Q: The target is a DUF503 domain-containing protein from unclassified Candidatus Aminicenantes: MVIGLLALEIFLPYSQSLKDKRKVLNTLRDRVHSRFNAAFAELDYQDKWQRSRIGIVTLNSQKGVVDQVLQKICRDVEENLEGEIILSEFHYF

The starting antibody Fv, numbered sequentially along each chain, is: VH: EVQLVESGGGLVQPGGSLKLSCAASGFTFSFYIMNWVRQAPGKGLEWVARIYADGKDSDTYYADSVKDRFTISRDDSKNTAYLQMNNLKTEDTAVYYCARLDYKGKPSFYYWGQGTLVTVSS VL: QTVVTQEPSLTVSPGGTVTLTCGSSTGAVTTGNNANWVQQKPGQAPRGLIGSRNSRVSGTPARFSGSLLGGKAALTLSGVQPEDEAEYYCLLRVGYNSVFGGGTKLTVL

Predicted complex (target, then binder):
Amino acid sequence: MVIGLLALEIFLPYSQSLKDKRKVLNTLRDRVHSRFNAAFAELDYQDKWQRSRIGIVTLNSQKGVVDQVLQKICRDVEENLEGEIILSEFHYF
Amino acid sequence: EVQLVESGGGLVQPGGSLKLSCAASGFTFSFYIMNWVRQAPGKGLEWVARIYADGKDSDTYYADSVKDRFTISRDDSKNTAYLQMNNLKTEDTAVYYCARLDYKGKPSFYYWGQGTLVTVSS
Amino acid sequence: QTVVTQEPSLTVSPGGTVTLTCGSSTGAVTTGNNANWVQQKPGQAPRGLIGSRNSRVSGTPARFSGSLLGGKAALTLSGVQPEDEAEYYCLLRVGYNSVFGGGTKLTVL
């Protein structure tokens, strides 16, 4: 059993309130949930309008499968986010 | 039209101070991360500092070579980023550029100013 | 301290294909390094070409493409033109900082 965590720090240039950010994060969460078997949560910067740290977690019997899923999620976020991925980290347990 | 114009460069002795300005126009300045990048004569590019655009107390990050001597700041009401340079050394001699990333759509973008020269010599 | 390494110089004939590489001293270059490519011609300010590993900046000709190749970021020019003669810098995100490579001087002969 392998548990994988993708931690992304993101910048949202067009967010002008916490409400704006919440809408962007909800859209991103819904997209991840609809396309992948993964959990999603905001981990830090809850008080910032234009910044967030999000965590995305999945599991499988094989590390290679977990890595492929997290890499696909990271690429999907990169391609569809109106903003920047500041930092991406991959952790396996 | 996005424009970035650096100013405040000049000749200064070692141990001295200068403050550079980057005046921005053609975009909503408060939405964008700003960077300073320098280029020593005949050398390559070196990233110096970054300031985030998060509305209030913006996070800042620095290259190790300038940490604790340089301070990046911004005034969104004036559409201007700043680089305060203290305790200058001869190795700080360079053209200093400000740069903005573009996040709209794909692809990602960089916009650069024309640069301002800082010369540190006795 | 992370060192980002590029070929110091490369030569290509007009119409040819060349690939510039960008490696990191701390390991393989990944999507998390957010590789960027910047062009600089003599006497000019730098300009962005490629962001986010493979995304062309507006106005970047289609002959420029970015990728990851063999644990390095790569910039491939297909159908090189004389005006592509320039210095090319790779920029990698490392933690919260960014690190430029030493640059590649591309000569078109």

A: All structures and binding outcomes here are computed predictions, not measurements.

Q: Light-chain Thr31, in CDR-L1, has no reliable contacts because the starting design cannot be confidently placed. Is Thr31→Tyr a gain-of-affinity edit?

A: Yes, predicted affinity improves greatly. Tyrosine lies against the target's helical Cys74, Arg75 and Glu78, probably supplying a broad anchoring surface. This variant becomes the parent, the base for edits until something beats it.

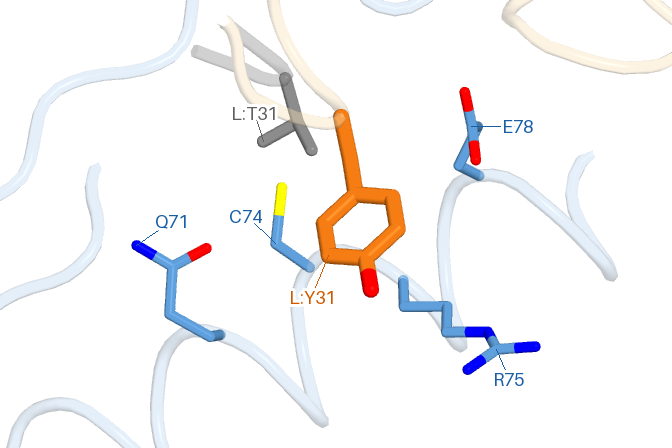
Light-chain Thr31→Tyr is shown with the old side chain gray, the new orange, and target Gln71, Cys74, Arg75 and Glu78 blue. Each close-up shows one of several predicted models, with close polar atoms joined by dashes; a bond that most other predictions lack is treated as absent in the text.

Q: In CDR-H1, Phe31 grazes target Phe11, Pro13 and Gln16, while Ile33 rests on Phe11. Evaluate heavy-chain Phe31→Ser with Ile33→Val: better, worse or equivalent?

A: A far better predicted binder, and the new parent. Ser31 brushes Pro13 and Val33 keeps Phe11. Heavy-chain Tyr52 and light-chain Thr30 gain hydrogen bonds to target Glu84 and Gln71, respectively. Together, the smaller residues may allow closer seating.

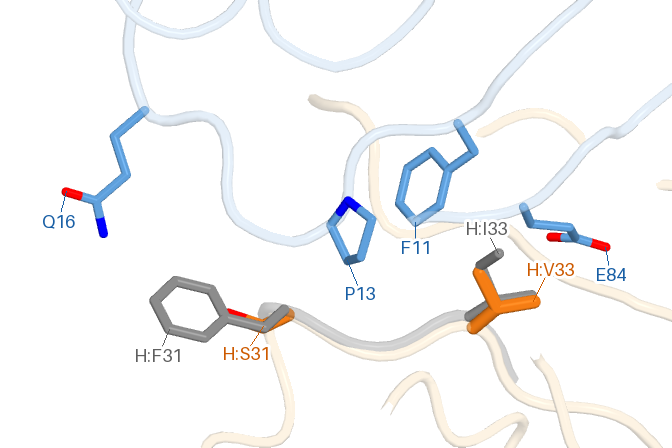
Heavy-chain Phe31→Ser and Ile33→Val appear with target Phe11, Pro13, Gln16 and Glu84.

Q: Heavy-chain Ala53 skims target Phe11 and Gln50. Light-chain Tyr31 covers the helix, and light-chain Arg53, though near target Arg75, salt-bridges Glu78 and Glu79. True or false: heavy-chain Ala53→Ser with light-chain Tyr31→Asn and Arg53→Tyr costs binding.

A: True, predicted binding falls sharply. Ser53 hydrogen-bonds to Gln50, but Asn31 hardly reaches Glu78 and Tyr53 has no steady partner. Lost packing and charge pairing probably outweigh the new bond.

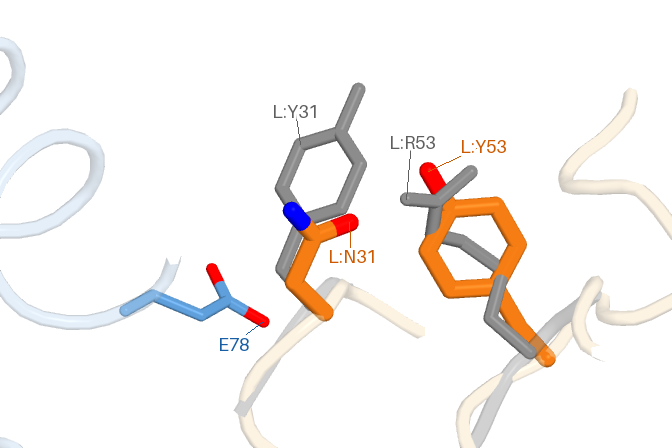
Light-chain Tyr31→Asn and Arg53→Tyr appear near target Glu78, with the old binder overlaid on the new pose.

Q: Heavy-chain Tyr52 contacts target Phe11, Glu84 and Ile86; heavy-chain Asp54 grazes Phe11, Gln50 and Arg51; heavy-chain Pro107 meets Glu84. Does combining Tyr52→Lys, Asp54→Ile and Pro107→Lys beat the parent?

A: No, it is predicted to be much poorer, with no dependable placement. Disrupted packing around Glu84 may contribute, but no single edit can be blamed.

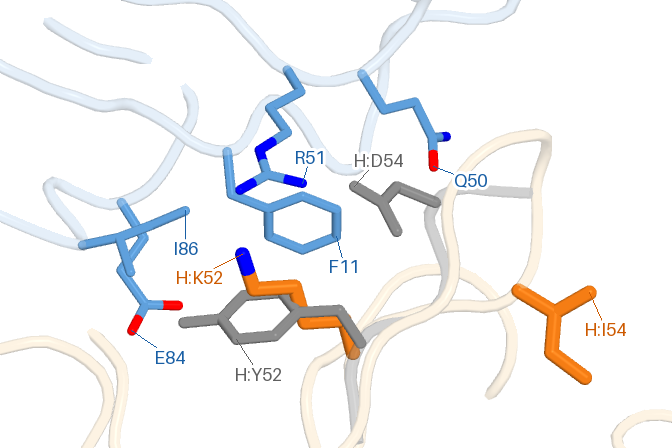
Heavy-chain Tyr52→Lys and Asp54→Ile appear with target Phe11, Gln50, Arg51, Glu84 and Ile86.

Q: Light-chain Gly32 brushes target Cys74, Ile85 and Ser88. Arg93, in CDR-L3, salt-bridges target Glu84 and hydrogen-bonds to Ile86's backbone. Do light-chain Gly32→Tyr and Arg93→Leu raise affinity?

A: No, expected affinity drops steeply, and no convincing complex emerges. Leucine cannot replace those polar bonds, and tyrosine may crowd the interface.

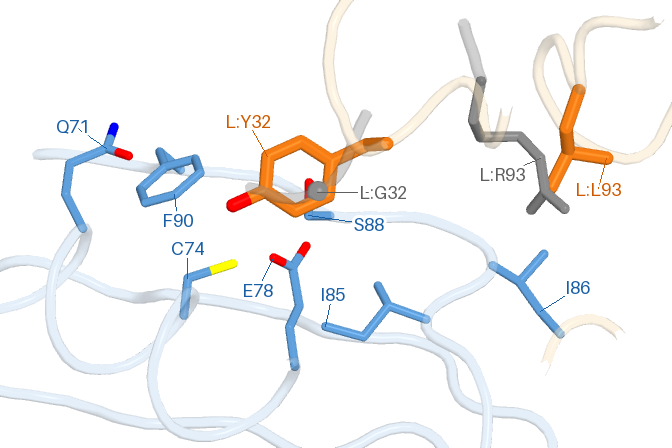
Light-chain Gly32→Tyr and Arg93→Leu appear with target Cys74, Ile85, Ile86 and Ser88.

Q: Tyr52, in CDR-H2, hydrogen-bonds to target Glu84 and lies against Phe11 and Ile86. Is heavy-chain Tyr52→Leu better, worse or equivalent?

A: Far worse, by prediction. Leucine makes no lasting contact, suggesting that this parent relies on tyrosine's reach and hydroxyl.

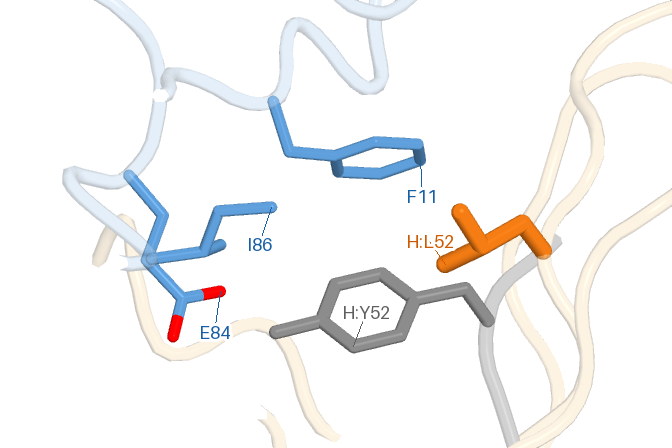
Heavy-chain Tyr52→Leu appears with target Phe11, Glu84 and Ile86.

Q: Heavy-chain Val33 touches target Phe11, and light-chain Arg93 holds Glu84 and Ile86. True or false: Val33→Ile with Arg93→Phe weakens binding.

A: True, modelled binding suffers greatly and the pose becomes uncertain. Losing arginine's charge is a plausible cause, though the larger isoleucine may contribute.

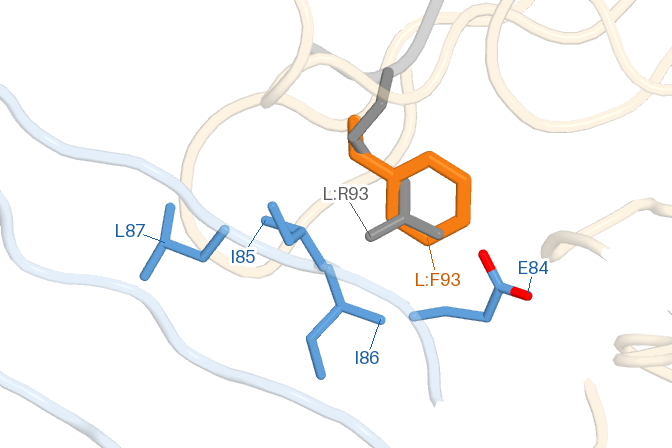
Light-chain Arg93→Phe appears with target Glu84 through Leu87.

Q: Tyr103, in CDR-H3, contacts target Phe11, Pro13, Tyr14 and Gly83 and hydrogen-bonds to Glu84. Light-chain Tyr31 lies along the helix. Does heavy-chain Tyr103→Phe with light-chain Tyr31→Ser outperform the parent?

A: No, predicted binding is much poorer. Phe103 loses Tyr14 and the hydrogen bond, while Ser31 only skims the helix. Either loss could matter.

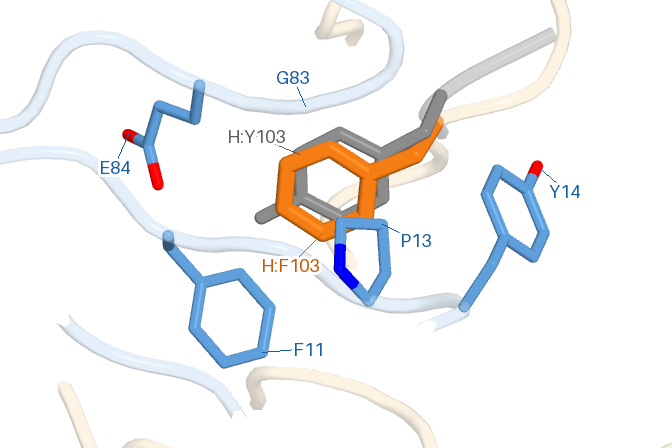
Heavy-chain Tyr103→Phe appears with target Phe11, Pro13, Tyr14, Gly83 and Glu84.

Q: Pro107, in CDR-H3, rests against target Glu84. Does heavy-chain Pro107→Ile increase affinity?

A: No, computed affinity falls substantially. Isoleucine keeps Glu84 and adds Gly83, so contacts don't explain it. Proline's rigidity may shape the loop.

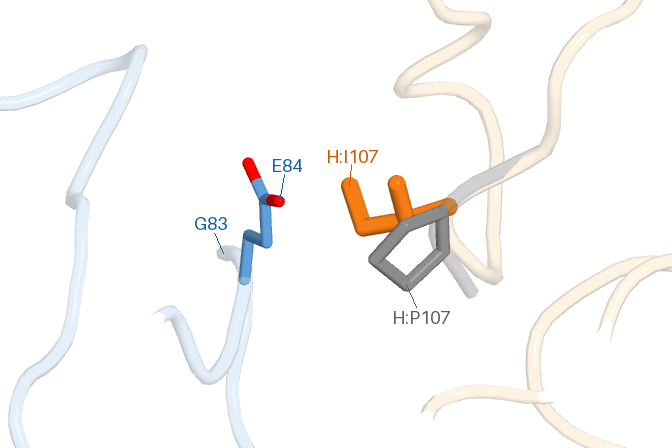
Heavy-chain Pro107→Ile appears with target Gly83 and Glu84.

Q: Light-chain Tyr31 spans target Gln71, Cys74, Arg75 and Glu78. Evaluate Tyr31→Asn alone: better, worse or equivalent?

A: A far worse predicted binder. Asparagine merely grazes Glu78, and the binder shifts, losing hydrogen bonds to Gln71 and Ile85 while gaining contact with target Lys48. The ring apparently helps hold the orientation.

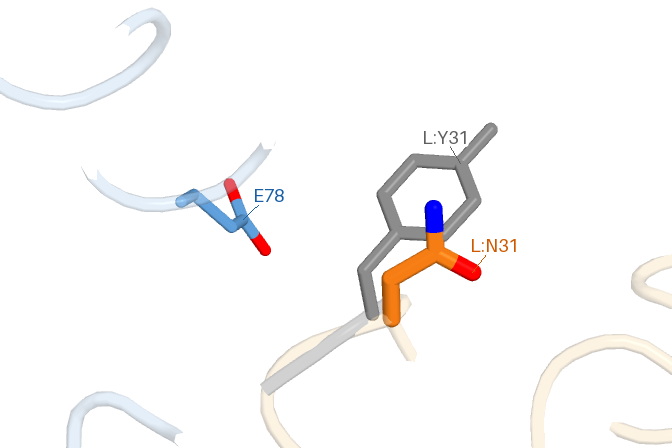
Light-chain Tyr31→Asn appears near target Glu78, with the old binder overlaid on the new pose.

Q: Heavy-chain Lys106 salt-bridges target Glu78 and touches Glu79, heavy-chain Pro107 meets Glu84, and light-chain Ser52 brushes Glu78. True or false: Lys106→His, Pro107→Trp and Ser52→Lys together cost binding.

A: True, the predicted loss is large. Trp107 contacts target Pro13, Gly83 and Glu84, and Lys52 bonds to Gly83's backbone, but His106 disengages. The additions may not repay losing the salt bridge and proline.

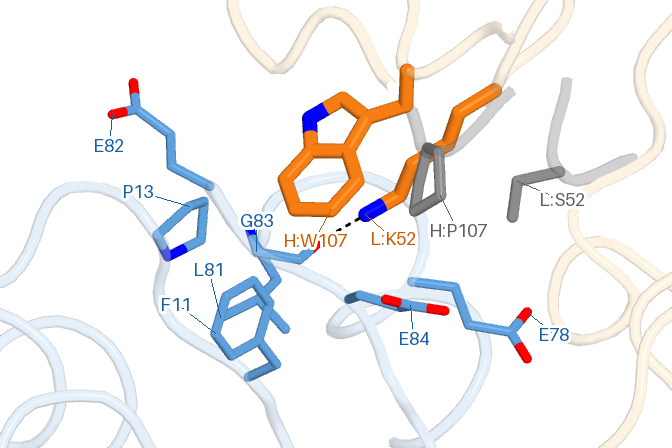
Heavy-chain Pro107→Trp and light-chain Ser52→Lys appear with target Pro13, Glu78, Gly83 and Glu84.

Q: Ala35, in CDR-L1, has no steady target contact. Is the light-chain Ala35→Pro variant better than the parent?

A: No, it is predicted to be far poorer. Proline also stays out of contact, but neighbouring light-chain Asn34 loses its hydrogen bond to target Ile85's backbone, perhaps through altered loop geometry.

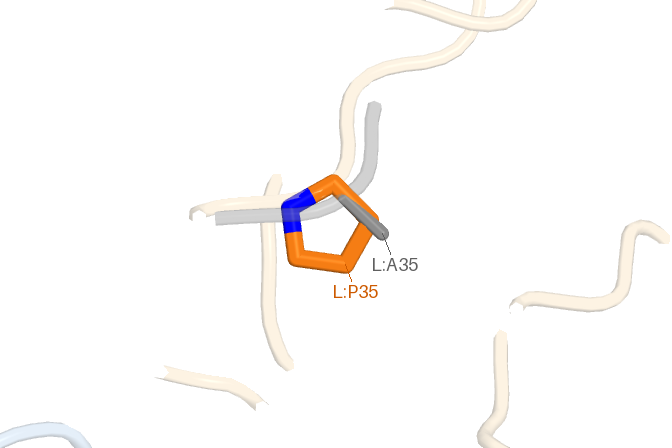
Light-chain Ala35→Pro appears with no target residue near enough to draw.

Q: Ser52, in CDR-L2, only brushes target Glu78. Is light-chain Ser52→Arg a gain-of-affinity edit?

A: No, predicted affinity drops sharply, although arginine salt-bridges Glu78 and bonds to the target backbone at Glu78, Leu81 and Gly83. Light-chain Thr30 loses its Gln71 bond, but contacts alone don't explain so large a decline.

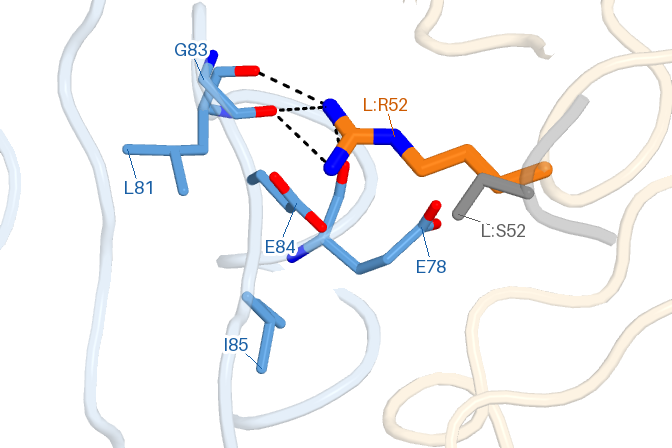
Light-chain Ser52→Arg appears with target Glu78, Leu81 and Gly83.

Q: Heavy-chain Tyr52 holds target Phe11, Glu84 and Ile86, heavy-chain Leu101 in CDR-H3 grazes Glu84, and light-chain Ala35 has no steady partner. Evaluate Tyr52→Leu, Leu101→Arg and Ala35→Pro together: better, worse or equivalent?

A: A better predicted binder, and all three edits carry forward. In a shifted pose, Arg101 salt-bridges target Glu78 and Glu84, Leu52 meets Phe11, and heavy-chain Arg50 pairs with Glu84. Pro35 remains out of contact. The leucine and proline edits each hurt alone, so arginine probably supports an arrangement that accommodates them.

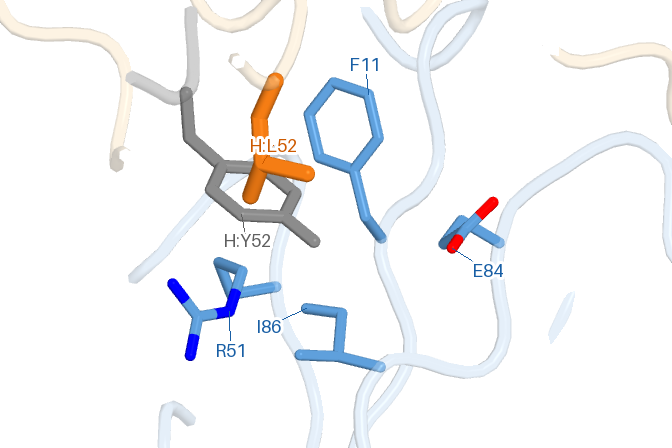
Heavy-chain Tyr52→Leu appears with target Phe11, Arg51, Glu84 and Ile86.

Q: Heavy-chain Arg101 now bridges target Glu78 and Glu84. True or false: Arg101→Lys sacrifices binding.

A: False; predicted binding is about the same, and the parent keeps arginine. Lysine pairs only with Glu84, and heavy-chain Arg50 loses its bridge. A positive charge reaching Glu84 seems sufficient here.

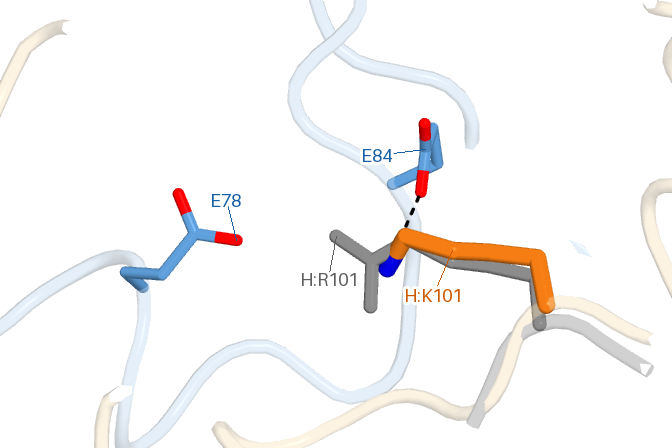
Heavy-chain Arg101→Lys appears with target Glu78 and Glu84.

Q: Heavy-chain Val33 touches target Phe11; heavy-chain Lys104 contacts Asn80 and Glu82 and bonds backbone-to-backbone with Leu81; light-chain Tyr31 hydrogen-bonds to Gln71 and Arg75. Do Val33→Met, Lys104→Tyr and Tyr31→Trp improve on the parent?

A: No, expected binding is much poorer. Met33 adds Glu84 and Ile86 contacts, but Tyr104 loses Leu81 and Glu82, and Trp31 loses the Arg75 hydrogen bond. Added bulk may disturb the fit, with no edit singled out.

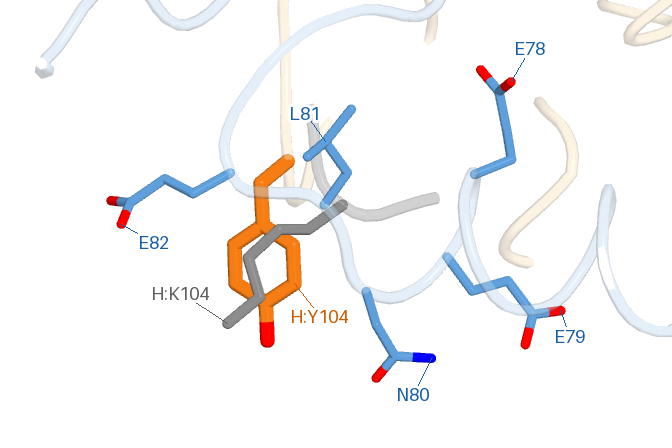
Heavy-chain Lys104→Tyr appears with target Glu78 through Glu82.

Q: With heavy-chain Arg101 paired to target Glu78 and Glu84, does the reversal Arg101→Leu gain affinity?

A: No, predicted affinity falls greatly, leaving no trustworthy pose. Since lysine is tolerated, this parent probably depends on positive charge there.

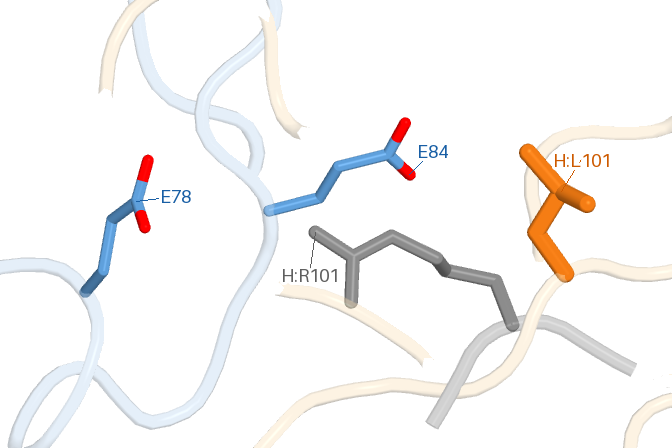
Heavy-chain Arg101→Leu appears with target Glu78 and Glu84.

Q: Which design comes out best overall?

A: The one carrying heavy-chain Phe31→Ser, Ile33→Val, Tyr52→Leu and Leu101→Arg with light-chain Thr31→Tyr and Ala35→Pro. It is predicted to bind far better than the start: VH: EVQLVESGGGLVQPGGSLKLSCAASGFTFSSYVMNWVRQAPGKGLEWVARILADGKDSDTYYADSVKDRFTISRDDSKNTAYLQMNNLKTEDTAVYYCARRDYKGKPSFYYWGQGTLVTVSS VL: QTVVTQEPSLTVSPGGTVTLTCGSSTGAVTYGNNPNWVQQKPGQAPRGLIGSRNSRVSGTPARFSGSLLGGKAALTLSGVQPEDEAEYYCLLRVGYNSVFGGGTKLTVL

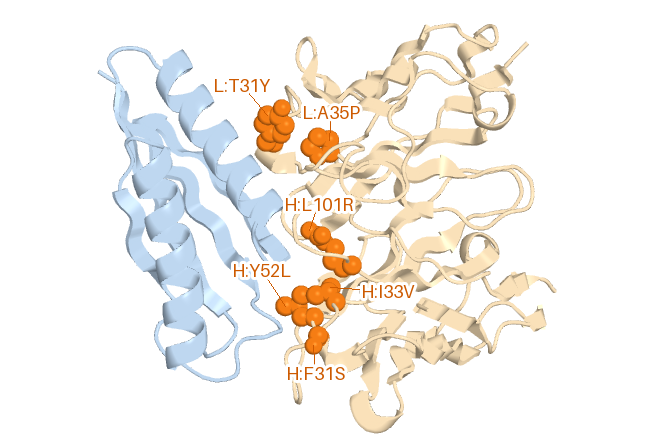
The final complex shows the target pale blue, the binder pale orange, and side chains changed from the start as orange spheres.

Q: What does this target want from a binder?

A: The predictions favor positive charges facing target Glu78 and Glu84: arginine or lysine at heavy-chain 101, alongside light-chain Arg93. They favor tyrosine at light-chain 31 against the helix, and modestly sized heavy-chain residues, Ser31, Val33 and, with Arg101 present, Leu52, around target Phe11 and Tyr14. Heavy-chain Tyr103 and Lys104 cover the target's loops, while light-chain Tyr96 meets its strands.

They disfavor small polar residues at light-chain 31, hydrophobic replacements for those charges, and replacing heavy-chain Pro107, though some evidence comes from combined edits. Extra contacts or charge alone do not ensure better predicted binding, and an edit that hurts in one setting can fit another.